Scientist: The binder covers a surface of a Bacillales integrase where helices present hydrophobic and charged side chains beside a stretch of loops and strands.

The target is: MTKQHNEKELYDIINSVVQAVGMRMTIKQDHSGINMSYNFIGHYVGFDAERLIEAKNELPHPPSIEVYVKTMTLHELGHAVDREALQSSLPRTIEIFTMKKQHSLQEIYLHEHLLSMLLEEHHMNIQFEQTAWENAWALNHKHHLVSDEDFDYIKHYSLATYKKLYDQDLQAYHHLLNQLVPQLA

The starting minibinder, 65 residues in three helices, is: LKEALDQLRRRAASSSNGKESLENLRQELKDLLSRPRRRGGESAAEDQLARKWALMMLAIVEAAM

Predicted complex (target, then binder):
Amino acid sequence: MTKQHNEKELYDIINSVVQAVGMRMTIKQDHSGINMSYNFIGHYVGFDAERLIEAKNELPHPPSIEVYVKTMTLHELGHAVDREALQSSLPRTIEIFTMKKQHSLQEIYLHEHLLSMLLEEHHMNIQFEQTAWENAWALNHKHHLVSDEDFDYIKHYSLATYKKLYDQDLQAYHHLLNQLVPQLA
Amino acid sequence: LKEALDQLRRRAASSSNGKESLENLRQELKDLLSRPRRRGGESAAEDQLARKWALMMLAIVEAAM
């Protein structure tokens, strides 16, 4: 991969997956700092070429850029399969956003009902990521774009950050609720 | 979708000083996305998740405008 053609090369890989799957999809390059995204409002896939390459190289055993981009594209198309559910989640997403605008993180961690809203948001995010990967697996099974081994490797590391943030907040929640020792933790 | 956007519009309209106006929210989200990315392992992944959230909210705010 040449440095001068990274954006075009990445676009062409993404487009090859979109074409192979047969899904109507607009592809937009951006500078968001996000490797790849699905915008369920406008129905398009976005990518930041620099961040996409960086994210691939953060894996302990980086796959090829082609394998990584194909797998992440399948993941975003997996979100597209869930578009209606993503749209239905918006009222609660906005409610949690409003809470987060009104309170510092420190305040949230001190109040059970605020922290429970933060945990709910994480849970929703993890569920949507899990269903997106299930949908992506089904698309890959049908079109055989990426080996099962490469797919599962990339999926595992993609999910790990969501689970880490959830586990951190879950531990804080249990600590807040369970103030009596030697009670079960 | 339309009900969620109306919810956001109503919350923004109730702000008497315009502090929570849709244009102010839009600008705050764009400012967050314009900041230099955090790099290095776990920081980069956490920064990316925060940016994913901000980009989603920006799309929602712009759709409500």
């Amino acid at each position: 991969m040449t440095k001068q053609h990274n954006e075009k090369e990445l676009y062409d890989i993404i487009n090859s997956v979109v074409q192979a799957v047969g899904m109507r999809m607009t592809i937009k390059q951006d500078h968001s700092g996000i490797n790849m995204s699905y915008n369920f409002i406008g129905h398009y896939v976005g990518f930041d070429a620099e961040r996409l390459i960086e994210a691939k190289n953060e894996l302990p055993h980086p796959p090829s850029i082609e394998v990584y981009v194909k797998t992440m594209t399948l993941h975003e198309l997996g979100h597209a399969v869930d578009r209606e559910a993503l749209q239905s989640s918006l009222p609660r997403t906005i409610e949690i956003f409003t809470m987060k605008k009104q309170h510092s993180l420190q305040e949230i961690y001190l109040h059970e009902h605020l922290l429970s809203m933060l945990l709910e948001e994480h849970h929703m995010n993890i569920q949507f990521e899990q269903t997106a990967w299930e949908n992506a697996w089904a698309l890959n099974h049908k079109h055989h774009l990426v080996s099962d081994e490469d797919f599962d490797y990339i999926k595992h590391y993609s999910l790990a950050t969501y689970k880490k943030l959830y586990d951190q907040d879950l531990q804080a929640y249990h600590h807040l609720l369970n103030q009596l020792v030697p009670q079960l933790a | 979708l339309k009900e969620a956007l109306d919810q956001l519009r109503r919350r923004a309209a109730s702000s008497s000083n315009g502090k929570e106006s849709l244009e102010n929210l839009r600008q705050e989200l764009k400012d967050l996305l314009s900041r230099p990315r955090r790099r290095g392992g776990e920081s980069a992944a956490e920064d990316q998740l925060a940016r994913k959230w901000a980009l989603m909210m920006l799309a929602i705010v712009e759709a409500a405008m």

How are its variants judged?

Colleague: Each is compared with the parent, the best design so far. All structures and effects come from computation, not from experiment.

Scientist: Binder A59, in helix 3, only grazes target N39 and I41. What does A59S do?

Colleague: Predicted binding is unchanged, so the parent stays. The serine hydroxyl hydrogen-bonds to N39, which may only repay the cost of shedding water.

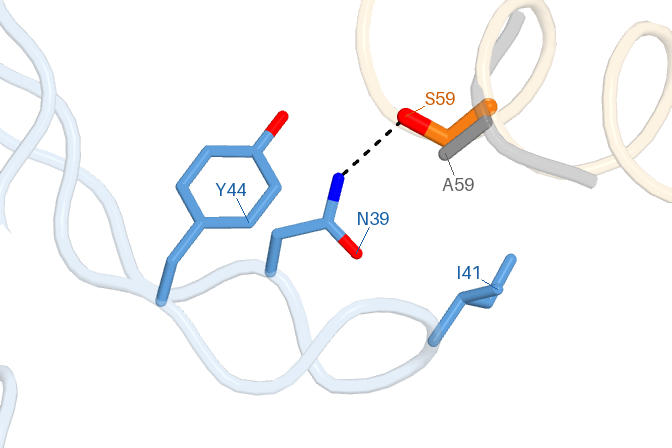
A59S is shown with the old side chain gray, the new one orange, and target N39, I41 and Y44 blue. Each close-up shows one of several predicted models, with close polar atoms joined by dashes; the text follows the consensus of the predictions, so the two can differ.

Scientist: And A44R, in the same helix, where alanine lightly touches target R51 and E58?

Colleague: It is predicted to impair binding and is dropped. Arginine forms a salt bridge with E58 but sits near the positive target R51, while binder Q48 loses its packing against target I34 and its bond to the N35 backbone. Those costs probably outweigh the bridge.

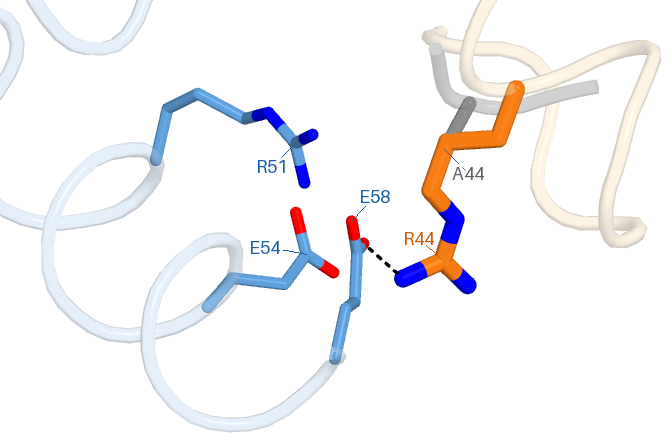
A44R is shown with target R51, E54 and E58.

Scientist: Binder E46 rests against target L165. How does E46Y fare?

Colleague: Predicted affinity is about the same, and glutamate stays. Tyrosine touches target T161 and L165 and hydrogen-bonds to Q168, so added contacts alone need not bring a gain.

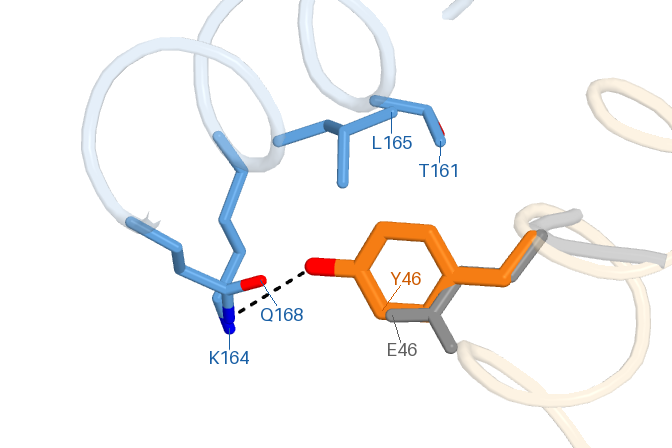
E46Y appears beside target T161, L165 and Q168.

Scientist: In helix 1, binder R11 lies against target T98. What about R11L?

Colleague: Predicted binding is unchanged, and the mutation is left out. Leucine also meets T98, suggesting that this contact needs no positive charge.

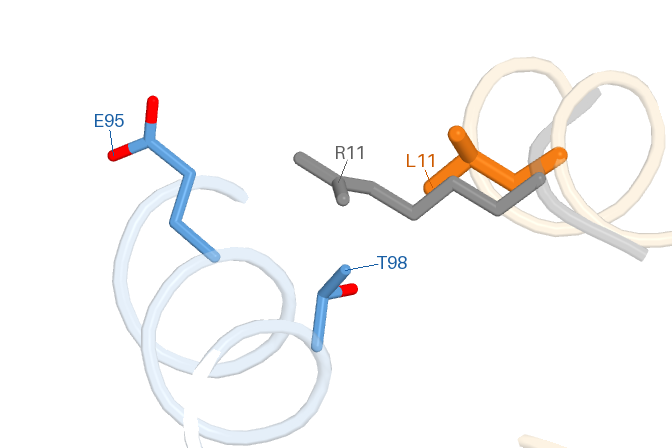
R11L is drawn with target E95 and T98.

Scientist: Binder W53, in helix 3, contacts target F97 and hydrogen-bonds to E121. What happens with W53Y?

Colleague: Predicted binding is improved, making this the parent. Tyrosine keeps the F97 contact and hydrogen-bonds to target K100 instead. The smaller ring may place its polar group more comfortably while preserving aromatic packing.

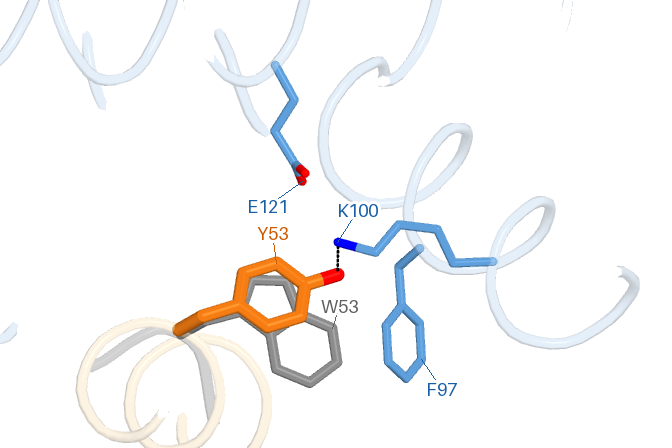
W53Y is shown among target F97, K100 and E121.

Scientist: Binder E20, in a loop, brushes target K101 and Q102. What does E20H change?

Colleague: Predicted affinity holds level, so the parent stands. Histidine settles against K101, but that packing may only offset the loss of a negative charge near lysine.

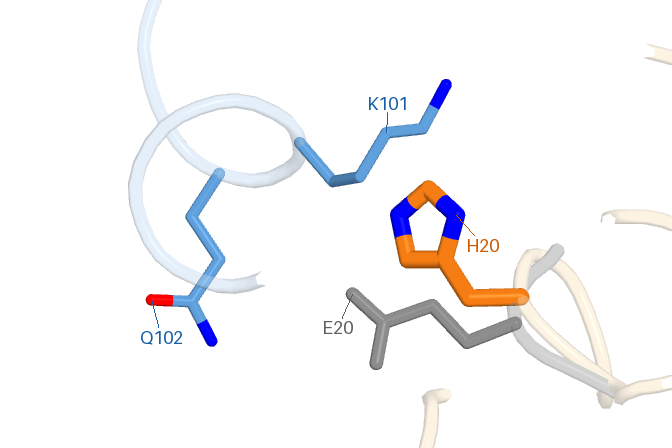
E20H appears with target K101 and Q102.

Scientist: The binder's own R51, in helix 3, hydrogen-bonds to the backbone of target S32 and lies along G33 and I34. What about R51E?

Colleague: Predicted binding is greatly reduced, and arginine stays. No reliable bound arrangement emerges, so the new contacts are unknown. Glutamate is shorter and cannot donate that hydrogen bond, which plausibly removes an anchor on the target loop.

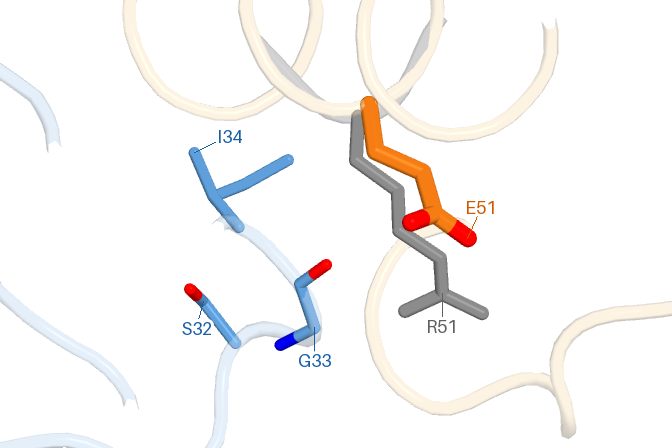
Binder mutation R51E is shown with target S32, G33 and I34.

Scientist: Back at binder R11, against target T98, how does R11F do?

Colleague: Predicted affinity is higher, and R11F joins W53Y in the parent. Phenylalanine spans target T98, K101 and Q102, while binder L8 gains contact with target F97, and binder E20 with K101. Since leucine makes no difference on the earlier parent, the broad ring probably matters more than hydrophobicity alone.

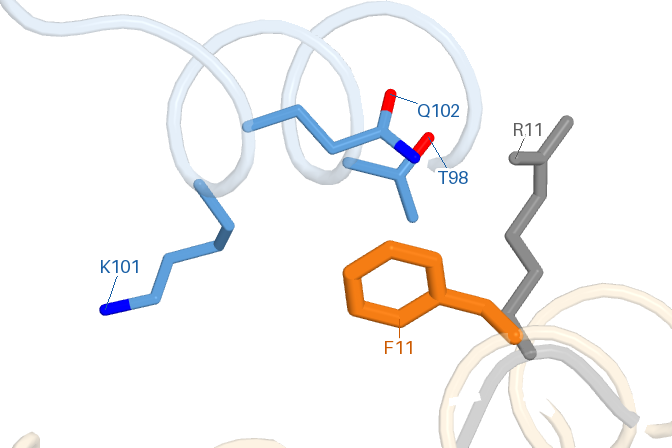
R11F is drawn beside target T98, K101 and Q102.

Scientist: Binder E28, in helix 2, forms a salt bridge with target K101, and I60, in helix 3, nestles against target I41, L90 and I94. What does E28I+I60Q do?

Colleague: The pair is predicted to impair binding severely and is discarded. The variant cannot be placed on the target with confidence. Losing the bridge could hurt, as could putting a polar amide into a hydrophobic patch, but the effects cannot be separated.

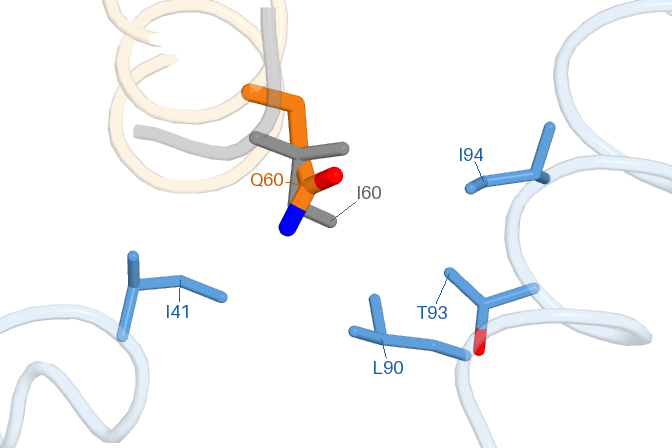
I60Q, with the variant overlaid on the parent's pose, is shown with target I41, L90, T93 and I94.

Scientist: Binder A59 still barely reaches target N39 and I41. What does A59S do on this parent?

Colleague: Again predicted binding is unchanged, and alanine remains. Serine bonds to N39 and now also leans on I41, apparently too little to matter alone.

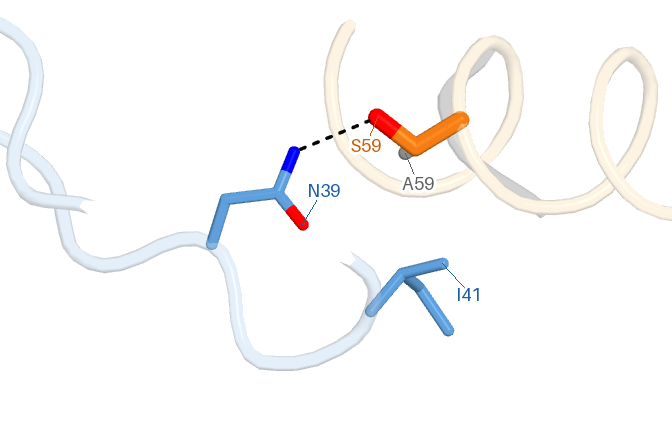
A59S appears beside target N39 and I41.

Scientist: In helix 2, binder L25 touches target F97 and K101, while L32 has no lasting target contact. What about L25I+L32I?

Colleague: Predicted affinity is similar, so neither is kept. I25 retains F97 but loses K101, binder E20 also loses its packing there, and I32 stays off the interface. That packing against lysine seems dispensable here.

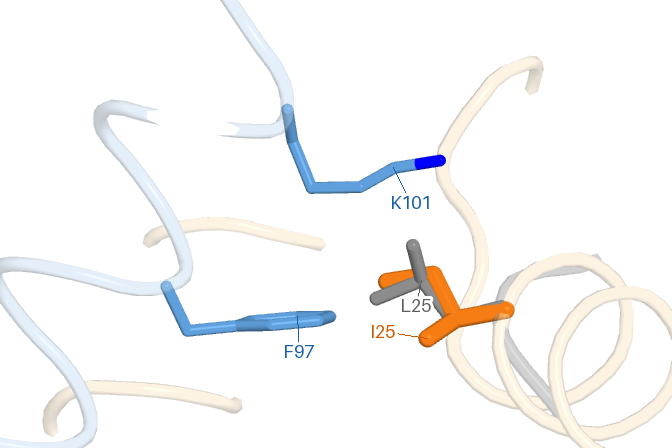
L25I is shown with target F97 and K101.

Scientist: Binder K52 and L55, in helix 3, both rest on target I34. How does K52E+L55F fare?

Colleague: It leaves predicted binding unchanged, and the parent stays. Both new residues keep I34, and phenylalanine also reaches target S32. These positions may tolerate varied side chains that cover I34, though opposing effects could cancel.

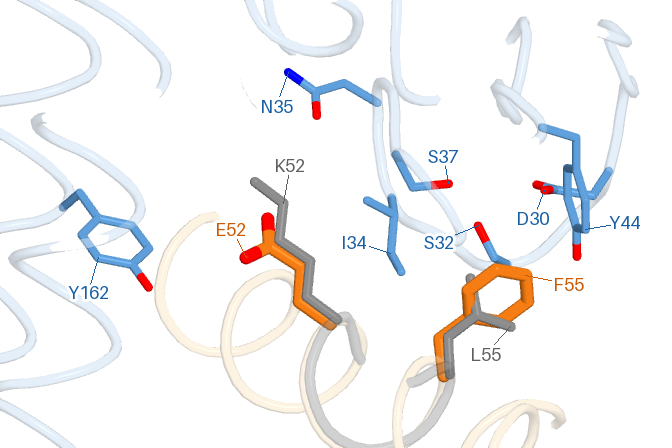
K52E+L55F is drawn with target residues including S32, I34 and Y162.

Scientist: Binder E20 now lies against target K101 and forms a salt bridge with it, while A59 skims target N39 and I41. What about E20H+A59S?

Colleague: Together they are predicted to improve binding, and both enter the parent. Histidine touches K101 and hydrogen-bonds to its backbone, while serine bonds to N39 and contacts I41. Two small gains may add up. Alternatively, histidine may benefit from binder F11, which the earlier E20H variant lacks, so neither mutation earns sole credit.

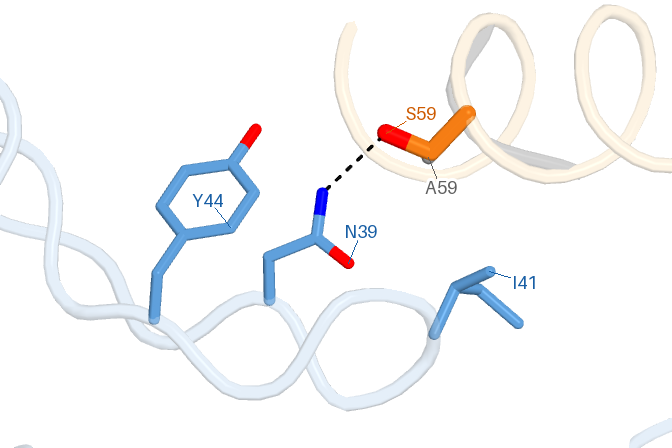
A59S is shown with target N39, I41 and Y44.

Scientist: Binder F11 covers target T98, K101 and Q102. What does F11W do?

Colleague: Predicted affinity is about level, so phenylalanine stays. Tryptophan covers the same residues, suggesting that either ring suits this spot. Elsewhere, binder L8 loses target F97, binder L49 loses target L165, and H20 loses its backbone bond, without an evident net cost.

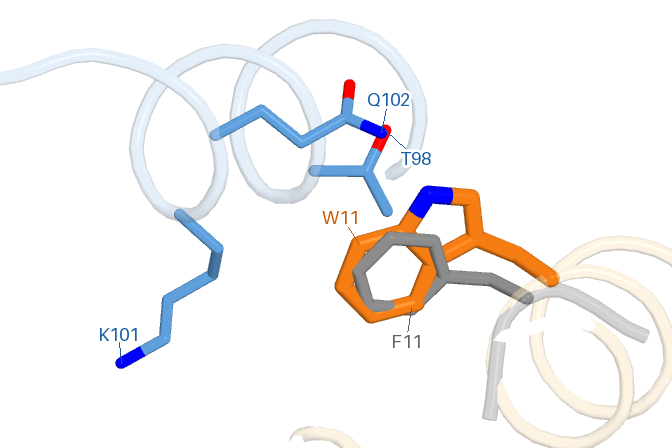
F11W appears with target T98, K101 and Q102.

Scientist: Binder E42, in helix 3, meets target K164 through packing and a salt bridge. And E42Q?

Colleague: Predicted binding is unchanged, and it is not carried forward. Glutamine keeps the packing without the bridge, so the charge pair probably adds little, perhaps because water competes for it.

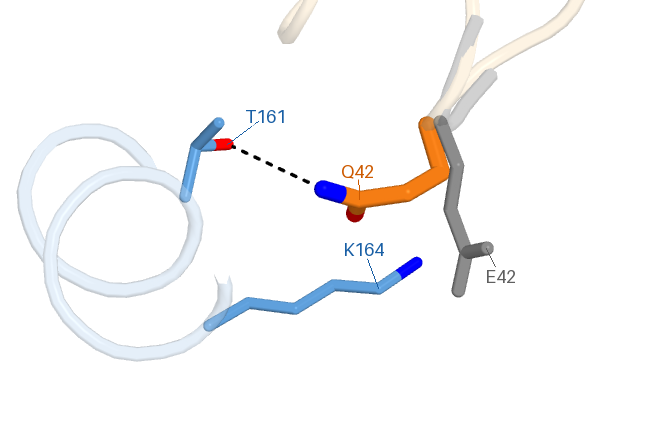
E42Q is drawn beside target T161 and K164.

Scientist: Binder L32 and S34, in helix 2, make no persistent target contact. What comes of L32V+S34A?

Colleague: There is no real shift in predicted affinity, and the parent stands. Binder L29 gains contact with target F97, but both new residues remain off the interface, which probably explains the tolerance.

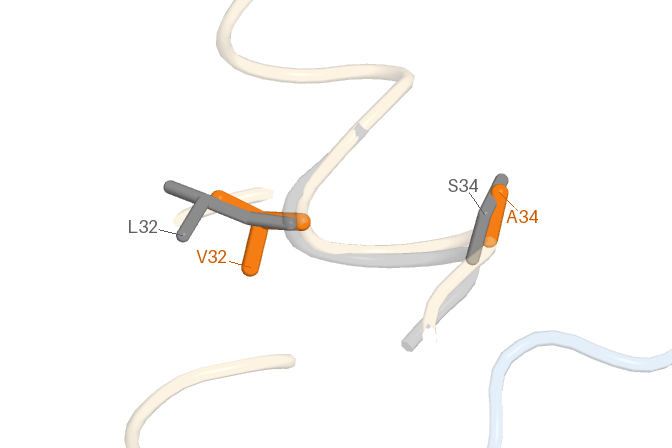
L32V+S34A is shown with no target residue near enough to draw.

Scientist: Which design is best overall?

Colleague: The one carrying R11F+E20H+W53Y+A59S. Its predicted binding is greatly improved over the start, and its interface is modelled with confidence.

Its sequence is: LKEALDQLRRFAASSSNGKHSLENLRQELKDLLSRPRRRGGESAAEDQLARKYALMMLSIVEAAM

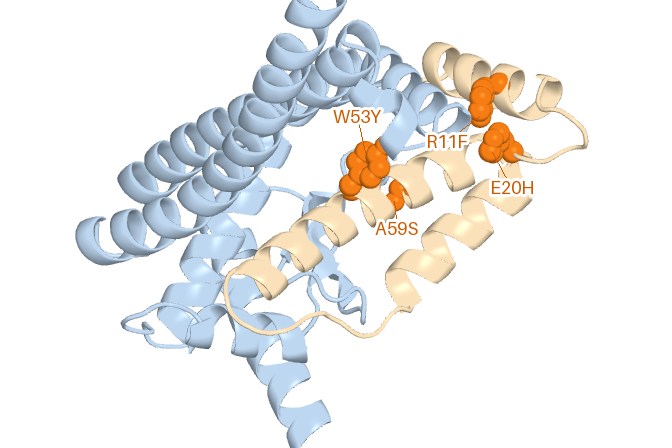
The whole final complex shows the target pale blue, the binder pale orange, and side chains that differ from the start as orange spheres.

Scientist: What does this target want from a binder?

Colleague: The predictions favor aromatic rings along the target helix bearing F97 and K101: phenylalanine or tryptophan at binder position 11, and tyrosine at 53, where it can bond to target K100. They also favor binder H20 and S59 together, hydrogen-bonding to the backbone of target K101 and to N39, respectively.

They support keeping binder R51 against the target loop at S32, and keeping the combination of acidic E28 by target K101 and hydrophobic I60 against target I41, L90 and I94. They disfavor glutamate at binder position 51, arginine at 44 near target R51, and E28I+I60Q. Extra contacts at binder position 46, the charge at 42, and conservative changes off the interface make little predicted difference.